# Designing a minibinder against an MpsC domain protein

The target is a Na+-translocating membrane potential-generating system MpsC domain-containing protein from Pleurocapsales, possibly just one domain of it: MAQNLPTSGQLERNLSQSIQKLYRQELEHSPSKVTCQLFGNQLAIVIEDALTAVEKTLANTEEDSKTVKQLNGAINEAIESKLKTLIEEILAVDVHDILFDSTLKTNRTGAIVTLAQPPQVRNPESIPKNKNGKSNK

The starting design is a helical minibinder of 65 residues: MSERRRRTRAELKAEARELLEELGERGGDENRRLIRALEPAIDASGRMLPILVDFLQRRIARALQ

Structure prediction before any mutation:
């Protein structure tokens, strides 16, 4: 049974590809790069070039970023529930929490996802341990 | 039965255009820039339309306070 489980790298690649697809399908925009990294019972996601065309247009013509922040917030809010579902489906564990935000200046969206438990993988030692959660003993 | 009737793309586009028209009636440089950015997205969009409609509704509601 364990030999049929994915590796952590396979899960991370699947997540990255699936998040790219989610953005393309829901936001009609393809980020340039999505990086996913499991560590302990958490998942880090970095999405490069995450802003949609409309957000970029506003950012280029707007000295006051209030409107761009409002639109970005609405977009992130709308996609967060779909992102949660996608993560739960791929990792086969429940998501407890998602911290999800963007930096408009550098066109990057990031997430830290807390999982109910580490995903089942055939290479569990390859998942970096959380410094604070280390039971070194 | 657990869901409401799903609005069509055409209905969502019509709603978004009405909201842009209302936003434009308020004037101002910020609103004009927003309309210019959003019009092409509304015309081309399918899946983003509900997000754009919700955003416009919230923005107009705040301006009425």
């Amino acid at each position: 049974m364990a030999q049929n489980l994915p590796t952590s790298g396979q899960l991370e690649r699947n997540l990255s590809q699936s998040i790219q697809k989610l953005y393309r399908q829901e936001l009609e925009h393809s980020p340039s790069k999505v990086t996913c990294q499991l560590f302990g019972n958490q998942l880090a996601i970095v999405i490069e070039d995450a802003l949609t065309a409309v957000e970029k247009t506003l950012a280029n013509t707007e000295e006051d970023s209030k409107t761009v922040k409002q639109l970005n917030g609405a977009i992130n809010e709308a996609i967060e529930s779909k992102l949660k579902t996608l993560i739960e489906e791929i990792l086969a564990v429940d998501v407890h929490d998602i911290l999800f935000d963007s930096t408009l200046k550098t066109n990057r969206t990031g997430a830290i996802v807390t999982l109910a438990q580490p995903p089942q993988v055939r290479n569990p030692e390859s998942i970096p341990k959380n410094k604070n959660g280390k039971s070194n003993k | 039965m657990s869901e409401r009737r799903r609005r069509t793309r055409a209905e969502l586009k019509a709603e978004a255009r009405e909201l842009l028209e209302e936003l434009g009636e308020r004037g101002g440089d910020e609103n004009r820039r927003l309309i210019r950015a959003l019009e092409p997205a509304i015309d081309a969009s399918g899946r983003m339309l509900p997000i754009l409609v919700d955003f416009l509704q919230r923005r107009i509601a705040r301006a009425l306070q």

The site is mostly helical. The target's Leu27, Val54, Leu58, Leu71 and Ile75 offer hydrophobic surface, while Glu26, Glu28, Thr57, Lys66, Thr67, Gln70 and Glu77 offer polar groups. Every structure and outcome here is computed, with no binding measurements behind it.

Each round makes two mutations in the incumbent, the best design so far. They carry forward only if the variant replaces it. Mutated residues always belong to the binder.

## Helix 2 and the start of helix 3

Binder Leu34 rests on target Thr67, while binder Arg47 lies against target Gln25 and Glu26, forming a salt bridge with Glu26 and a backbone hydrogen bond with Glu28. Do Leu34→Tyr and Arg47→Gln weaken predicted binding?

Yes, greatly. The model cannot place the variant reliably. Glutamine lacks the charge for the salt bridge and tyrosine may crowd Thr67, so either could be responsible.

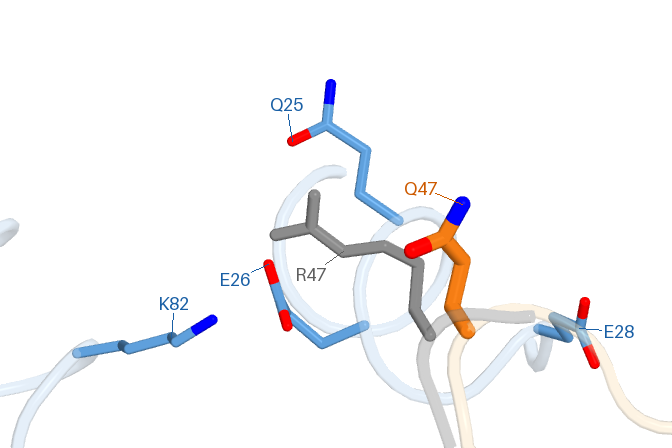
Arg47→Gln near target Gln25, Glu26, Glu28 and Lys82, with the old side chain gray, the new one orange and target residues blue. Throughout, dashed lines are the polar contacts of just the one model drawn; the text goes by what most predictions agree on, which may be fewer bonds.

Leu34 contacts target Thr67, and Ala41 contacts target Val54. How does a variant with Leu34→Val and Ala41→Tyr fare?

It is predicted to fare better and becomes the incumbent. Val34 only grazes target Leu58 and Thr67, but Tyr41 covers target Ala53, Val54 and Thr57, hydrogen bonding to Thr57 and the Ala53 backbone. A ring tipped with a hydroxyl suits this partly polar patch. That plausibly outweighs losses elsewhere, including binder Arg33's salt bridge to target Glu62.

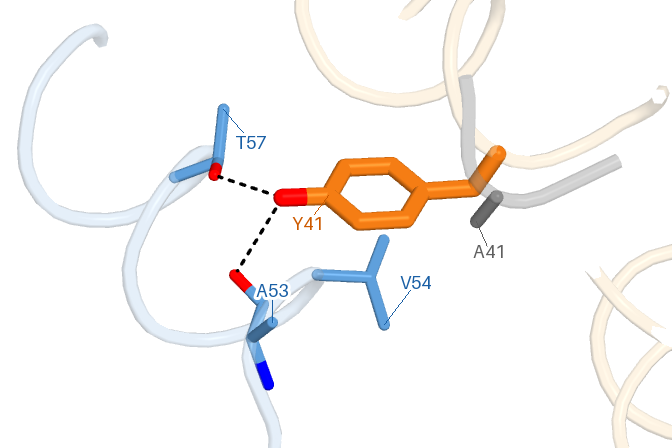
Ala41→Tyr beside target Ala53, Val54 and Thr57.

Ala37 sits against target Thr57 and Leu58, and Leu38 against target Val54. Do Ala37→His and Leu38→Gly make a better binder?

No, a far poorer one is predicted, with no dependable binding mode. Histidine may be too bulky here, while glycine removes a hydrophobic side chain and tends to loosen helices.

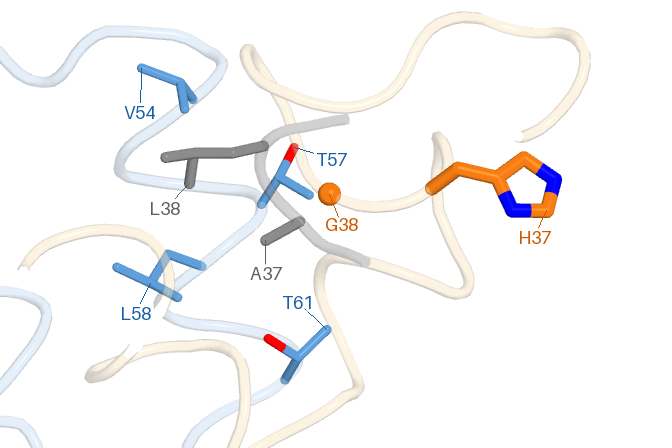
Ala37→His and Leu38→Gly, overlaid on the incumbent's pose, with target Val54, Thr57, Leu58 and Thr61.

Arg33 touches target Thr61. Arg47 pairs with target Glu26 and bonds to Glu28, but lies near the like-charged Lys82. Good or bad for predicted binding: Arg33→Tyr with Arg47→Lys?

Bad. Tyr33 meets target Thr61 and Glu62. Lys47 keeps the salt bridge and backbone bond, shifting its packing from Glu26 to Gln25. With so much preserved, the contacts do not explain the decline.

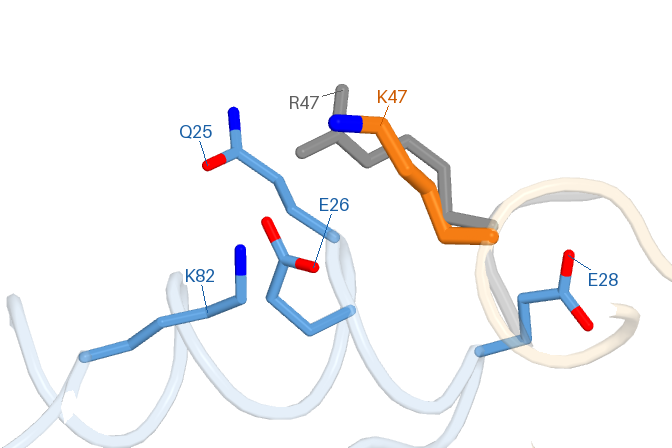
Arg47→Lys among target Gln25, Glu26, Glu28 and Lys82.

## Around target Val54 and Thr67

Glu30 just brushes target Thr67, and Leu52 leans on target Val54. Is the design a weaker binder with Glu30→Leu and Leu52→Phe?

Yes, much weaker in the prediction, which settles on no clear complex. Leucine removes a polar group at the rim, and a rigid phenyl ring may fit poorly against Val54.

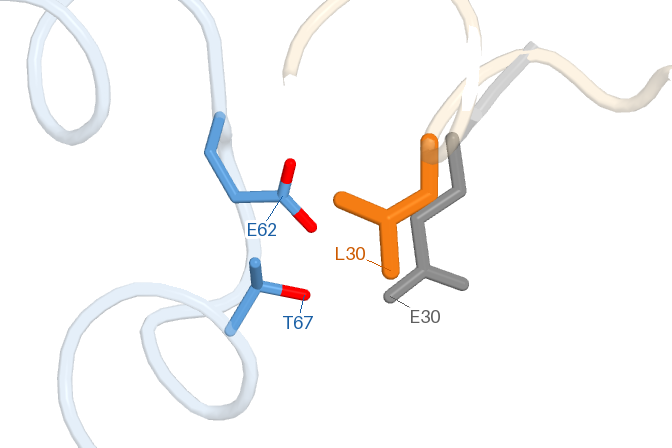
Glu30→Leu, superimposed on the incumbent's pose, near target Glu62 and Thr67.

With the same contacts at stake, how do Glu30→Asn and Leu52→Gly compare with the incumbent?

They are predicted to fare far worse, and the placement is again uncertain. Position 30 stays polar this time, so suspicion falls on the loss of Leu52's packing, although neither mutation is tested alone.

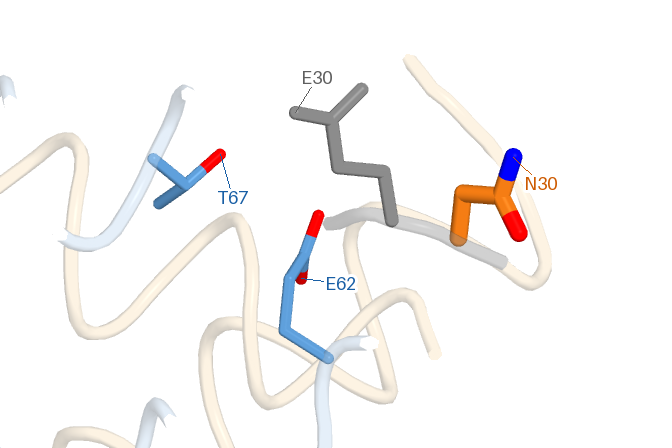
Glu30→Asn, laid onto the incumbent's pose, near target Glu62 and Thr67.

Gln57 has no lasting contact with the target, and Arg59 hydrogen bonds to target Thr67. Is the version with Gln57→Arg and Arg59→Val the better binder?

Yes, by prediction, and it takes over as incumbent. Arg57 also makes no lasting contact, while Val59 merely skims target Thr67 and Gln70. A hydrogen bond disappears without replacement, so the contacts leave this gain unexplained.

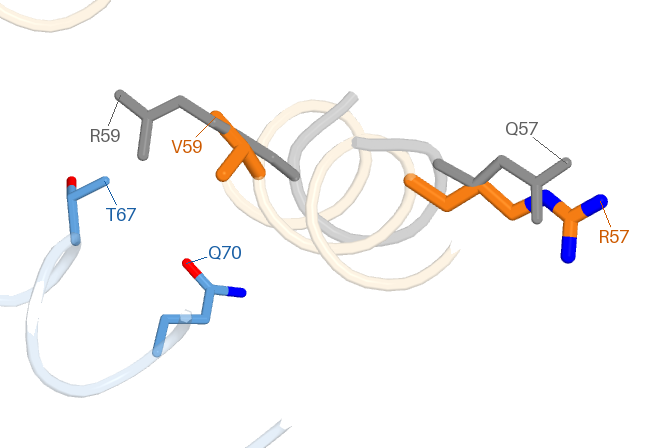
Arg59→Val and Gln57→Arg, shown with target Thr67 and Gln70.

## Helix 2, the following loop and their neighbors

Ala37 nestles against target Thr57 and Leu58, and loop residue Ser45 lightly touches target Glu28. Are Ala37→Tyr and Ser45→Lys good or bad for binding?

Very bad, according to the model, which finds no convincing arrangement. Lysine might seem a natural partner for Glu28, but tyrosine, like histidine earlier, probably needs more room than position 37 offers.

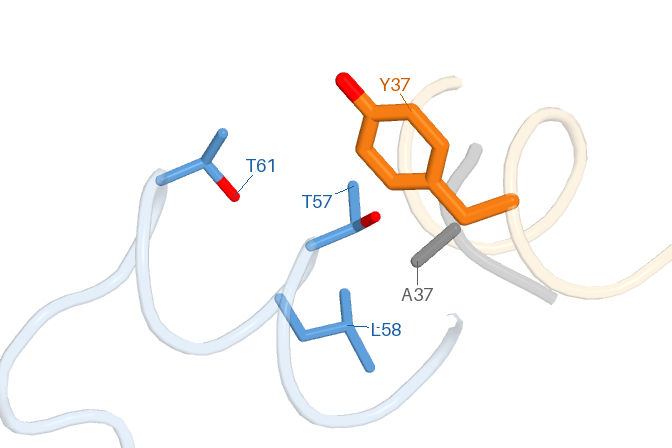
Ala37→Tyr facing target Thr57, Leu58 and Thr61.

Ala37 still meets target Thr57 and Leu58. Arg58 lies along target Gln70 and Ala74, with a backbone hydrogen bond to Gln70 and a salt bridge to Glu77. Do Ala37→Glu and Arg58→His weaken the binder?

Yes, predicted binding is far weaker. Glu37 touches only Thr57, and His58 scarcely reaches Gln70. Binder Leu52 leaves target Val54, although binder Arg33 gains a bond to the target's Leu58 backbone. Likely costs are the lost salt bridge and a larger, charged group where alanine fitted.

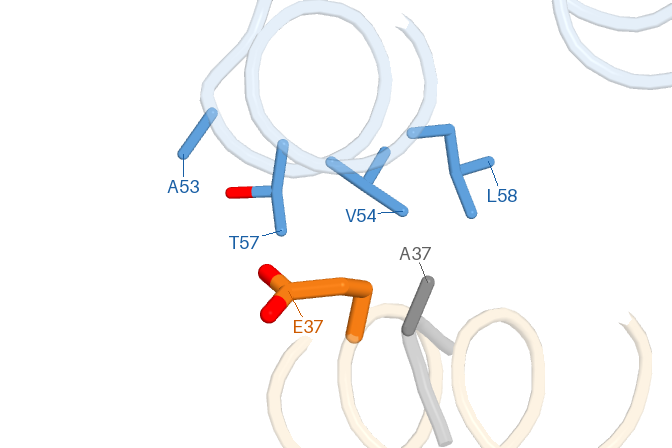
Ala37→Glu with target Ala53, Val54, Thr57 and Leu58.

Arg33 rests on target Thr61, while Tyr41 covers target Ala53 and Val54 and bonds to Thr57. How does the design fare with Arg33→Phe and Tyr41→Val?

Far worse in the prediction, with no trustworthy pose. Valine has neither tyrosine's reach nor its hydroxyl, and phenylalanine cannot supply arginine's polar interactions. Both may contribute.

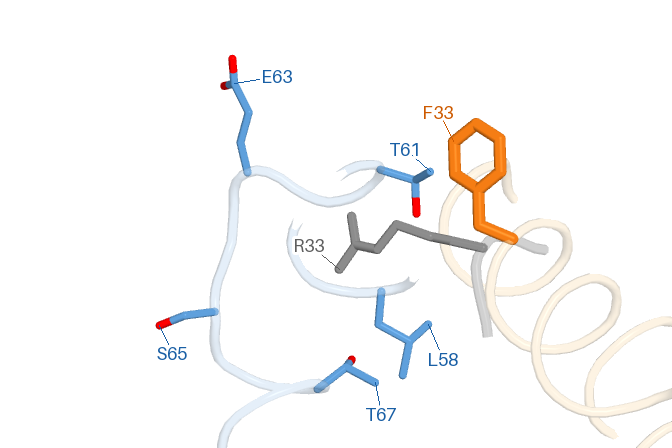
Arg33→Phe near target Leu58, Thr61, Glu63, Ser65 and Thr67.

Loop residue Ala44 grazes target Glu28, and Leu52 contacts target Val54. Do Ala44→Phe and Leu52→Val give a better binder?

No, the computed result is much poorer, and the docking is unresolved. Larger, smaller and absent side chains at position 52 have now all accompanied steep declines. This suggests that leucine's shape matters, though the new ring in the loop could also interfere.

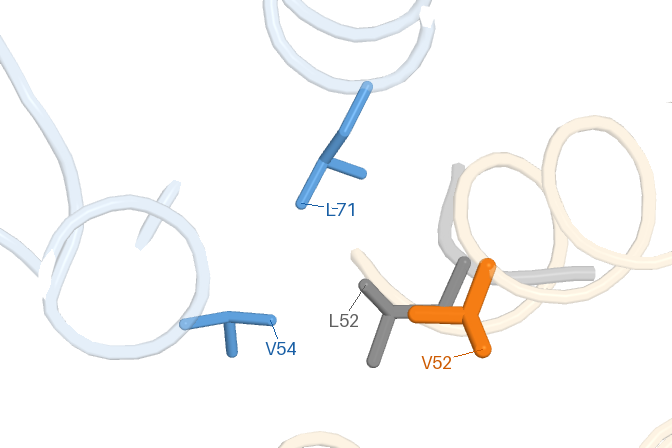
Leu52→Val beside target Val54 and Leu71.

## Helix 3 and the flanking contacts

Arg26, in helix 1, has no steady partner on the target, and Arg62 hydrogen bonds to target Thr67 and Gln70. Good or bad for predicted binding: Arg26→Leu with Arg62→Glu?

Good, and this is the new incumbent. Leu26 stays out of the interface. Binder Glu62 keeps a bond to Gln70 and forms a salt bridge with target Lys66, so charge complementarity is the likely benefit. Binder Arg33 also bonds to the target's Leu58 backbone, and binder Val34 and Met48 gain packing on target Thr67 and Glu28, respectively.

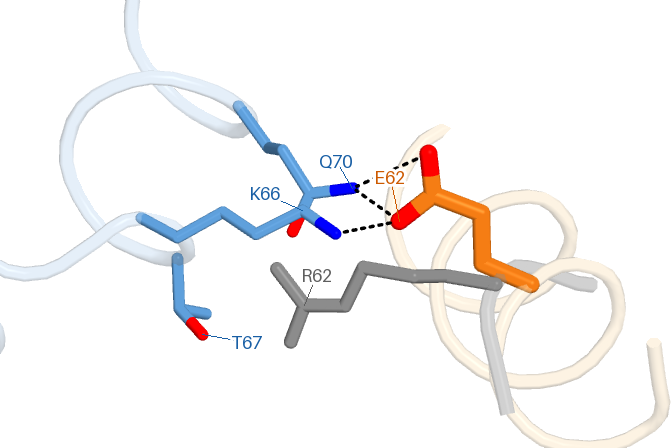
Arg62→Glu with target Lys66, Thr67 and Gln70.

Met48 reaches among target Leu27, Glu28, Thr52, Val54 and Ile75, and Phe55 lies on target Thr67, Gln70 and Leu71. Do Met48→Ile and Phe55→Lys make a weaker binder?

Yes, far weaker by prediction, with no well-defined complex. Branched isoleucine may not follow flexible methionine into its pocket, and lysine brings a charge toward hydrophobic Leu71.

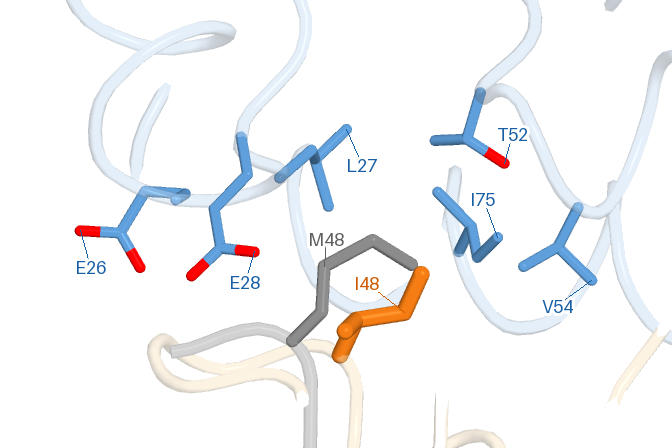
Met48→Ile among target Glu26, Leu27, Glu28, Thr52, Val54 and Ile75.

Arg4 makes no persistent target contact, and Leu38 packs against target Val54. How do Arg4→Ala and Leu38→Ile fare?

About equally in the model, so the incumbent stays. Ala4 makes no contact either, and Ile38 only brushes Val54. Binder Arg33 and Arg47 lose hydrogen bonds, while binder Arg58 gains packing on target Ala74. A similarly sized hydrophobic residue seems acceptable at position 38.

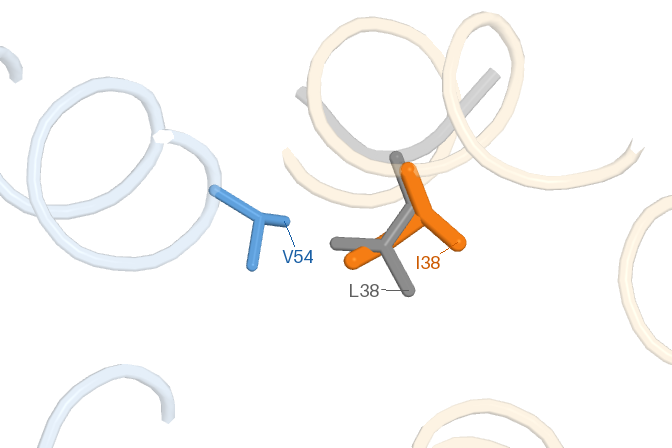
Leu38→Ile next to target Val54.

Glu30 hydrogen bonds to target Thr67, and the Gly46 backbone to target Glu28. Is the version with Glu30→Gln and Gly46→Ser better?

No, the two are predicted to be on par, and the incumbent remains. Gln30 keeps the Thr67 bond and touches target Glu62, while Ser46 still bonds to Glu28. These conservative mutations appear to preserve their roles, although binder Arg33 loses its bonds to target Leu58 and Ser65.

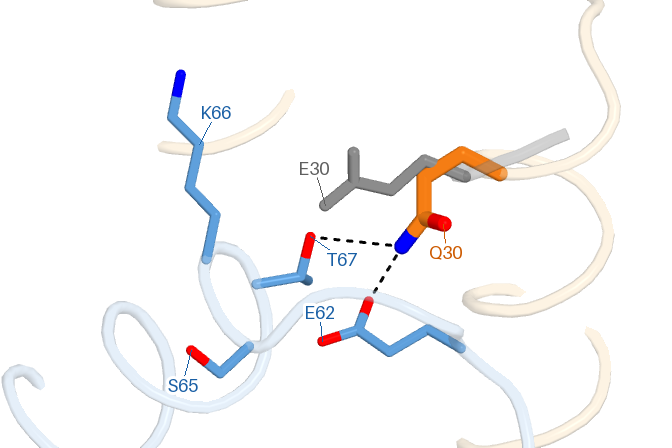
Glu30→Gln near target Glu62, Ser65, Lys66 and Thr67.

Tyr41 packs and hydrogen bonds around target Ala53, Val54 and Thr57, and Phe55 covers target Thr67, Gln70 and Leu71. Are Tyr41→Ile and Phe55→Val good or bad?

Very bad for predicted binding, and no reliable pose emerges. Both replacements are hydrophobic, but they probably cannot span the surfaces the rings covered, and isoleucine has no hydroxyl.

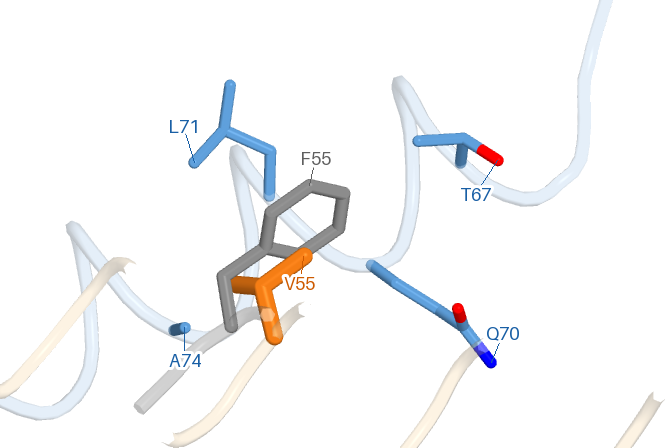
Phe55→Val facing target Thr67, Gln70, Leu71 and Ala74.

Gly46 bonds through its backbone to target Glu28, and binder Glu62 pairs with target Lys66 and bonds to Gln70. Do Gly46→Asn and Glu62→Tyr weaken binding?

Yes, the predicted loss is large. Asn46 keeps the backbone bond, but Tyr62 merely rests on Lys66, without the salt bridge or the Gln70 bond. That is the likelier cause, though binder Arg33 also loses its hydrogen bonds.

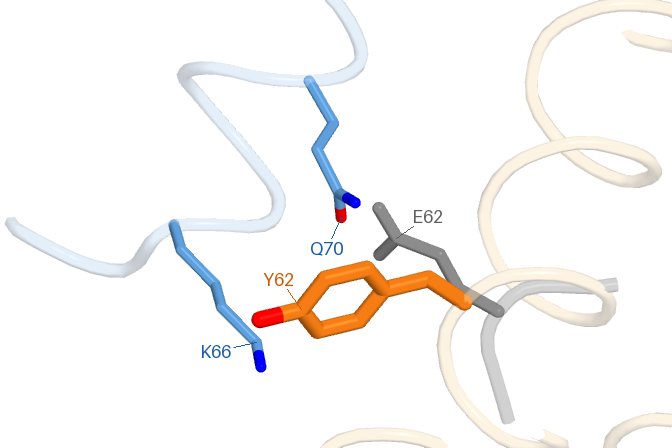
Glu62→Tyr beside target Lys66 and Gln70.

## The interface as a whole

The best design carries Arg26→Leu, Leu34→Val, Ala41→Tyr, Gln57→Arg, Arg59→Val and Arg62→Glu. It is predicted to bind far better than the start, with a confidently modelled interface.

Its sequence is: MSERRRRTRAELKAEARELLEELGELGGDENRRVIRALEPYIDASGRMLPILVDFLRRVIAEALQ

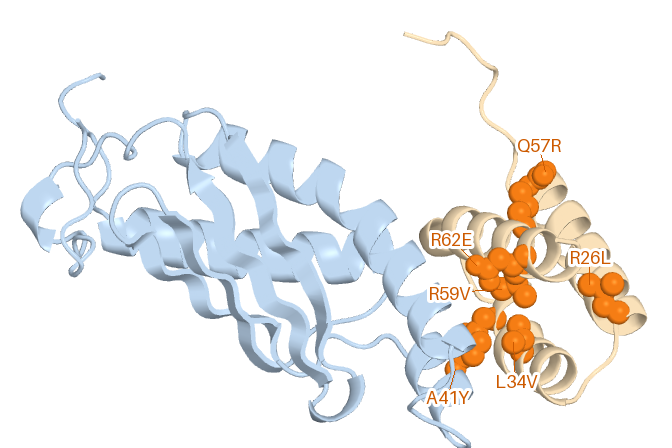
The final complex, with the target pale blue, the binder pale orange and side chains that differ from the start as orange spheres.

The predictions favor a hydrophobic center on the binder: flexible Met48 among target Leu27, Val54 and Ile75, Ile51 on Ile75 and Ala78, Leu52 on Val54, and aromatic Phe55 on Leu71. Along helix 2, they favor small Ala37, leucine or isoleucine at 38, and Tyr41 for packing and hydrogen bonds at target Ala53 and Thr57.

At the rim, they favor complementary charges, with binder Arg47 facing target Glu26, binder Arg58 facing target Glu77, and binder Glu62 facing target Lys66. Binder Arg33 adds hydrogen bonds, while position 30 tolerates glutamine and position 46 serine.

Because mutations come in pairs, individual effects remain inferences. With that caution, the predictions argue against bulk at binder position 37, glycine at 38, aromatics at 33, replacing Met48 or Leu52, trading away the rings at 41 and 55, and giving up the rim's salt bridges at 47, 58 and 62.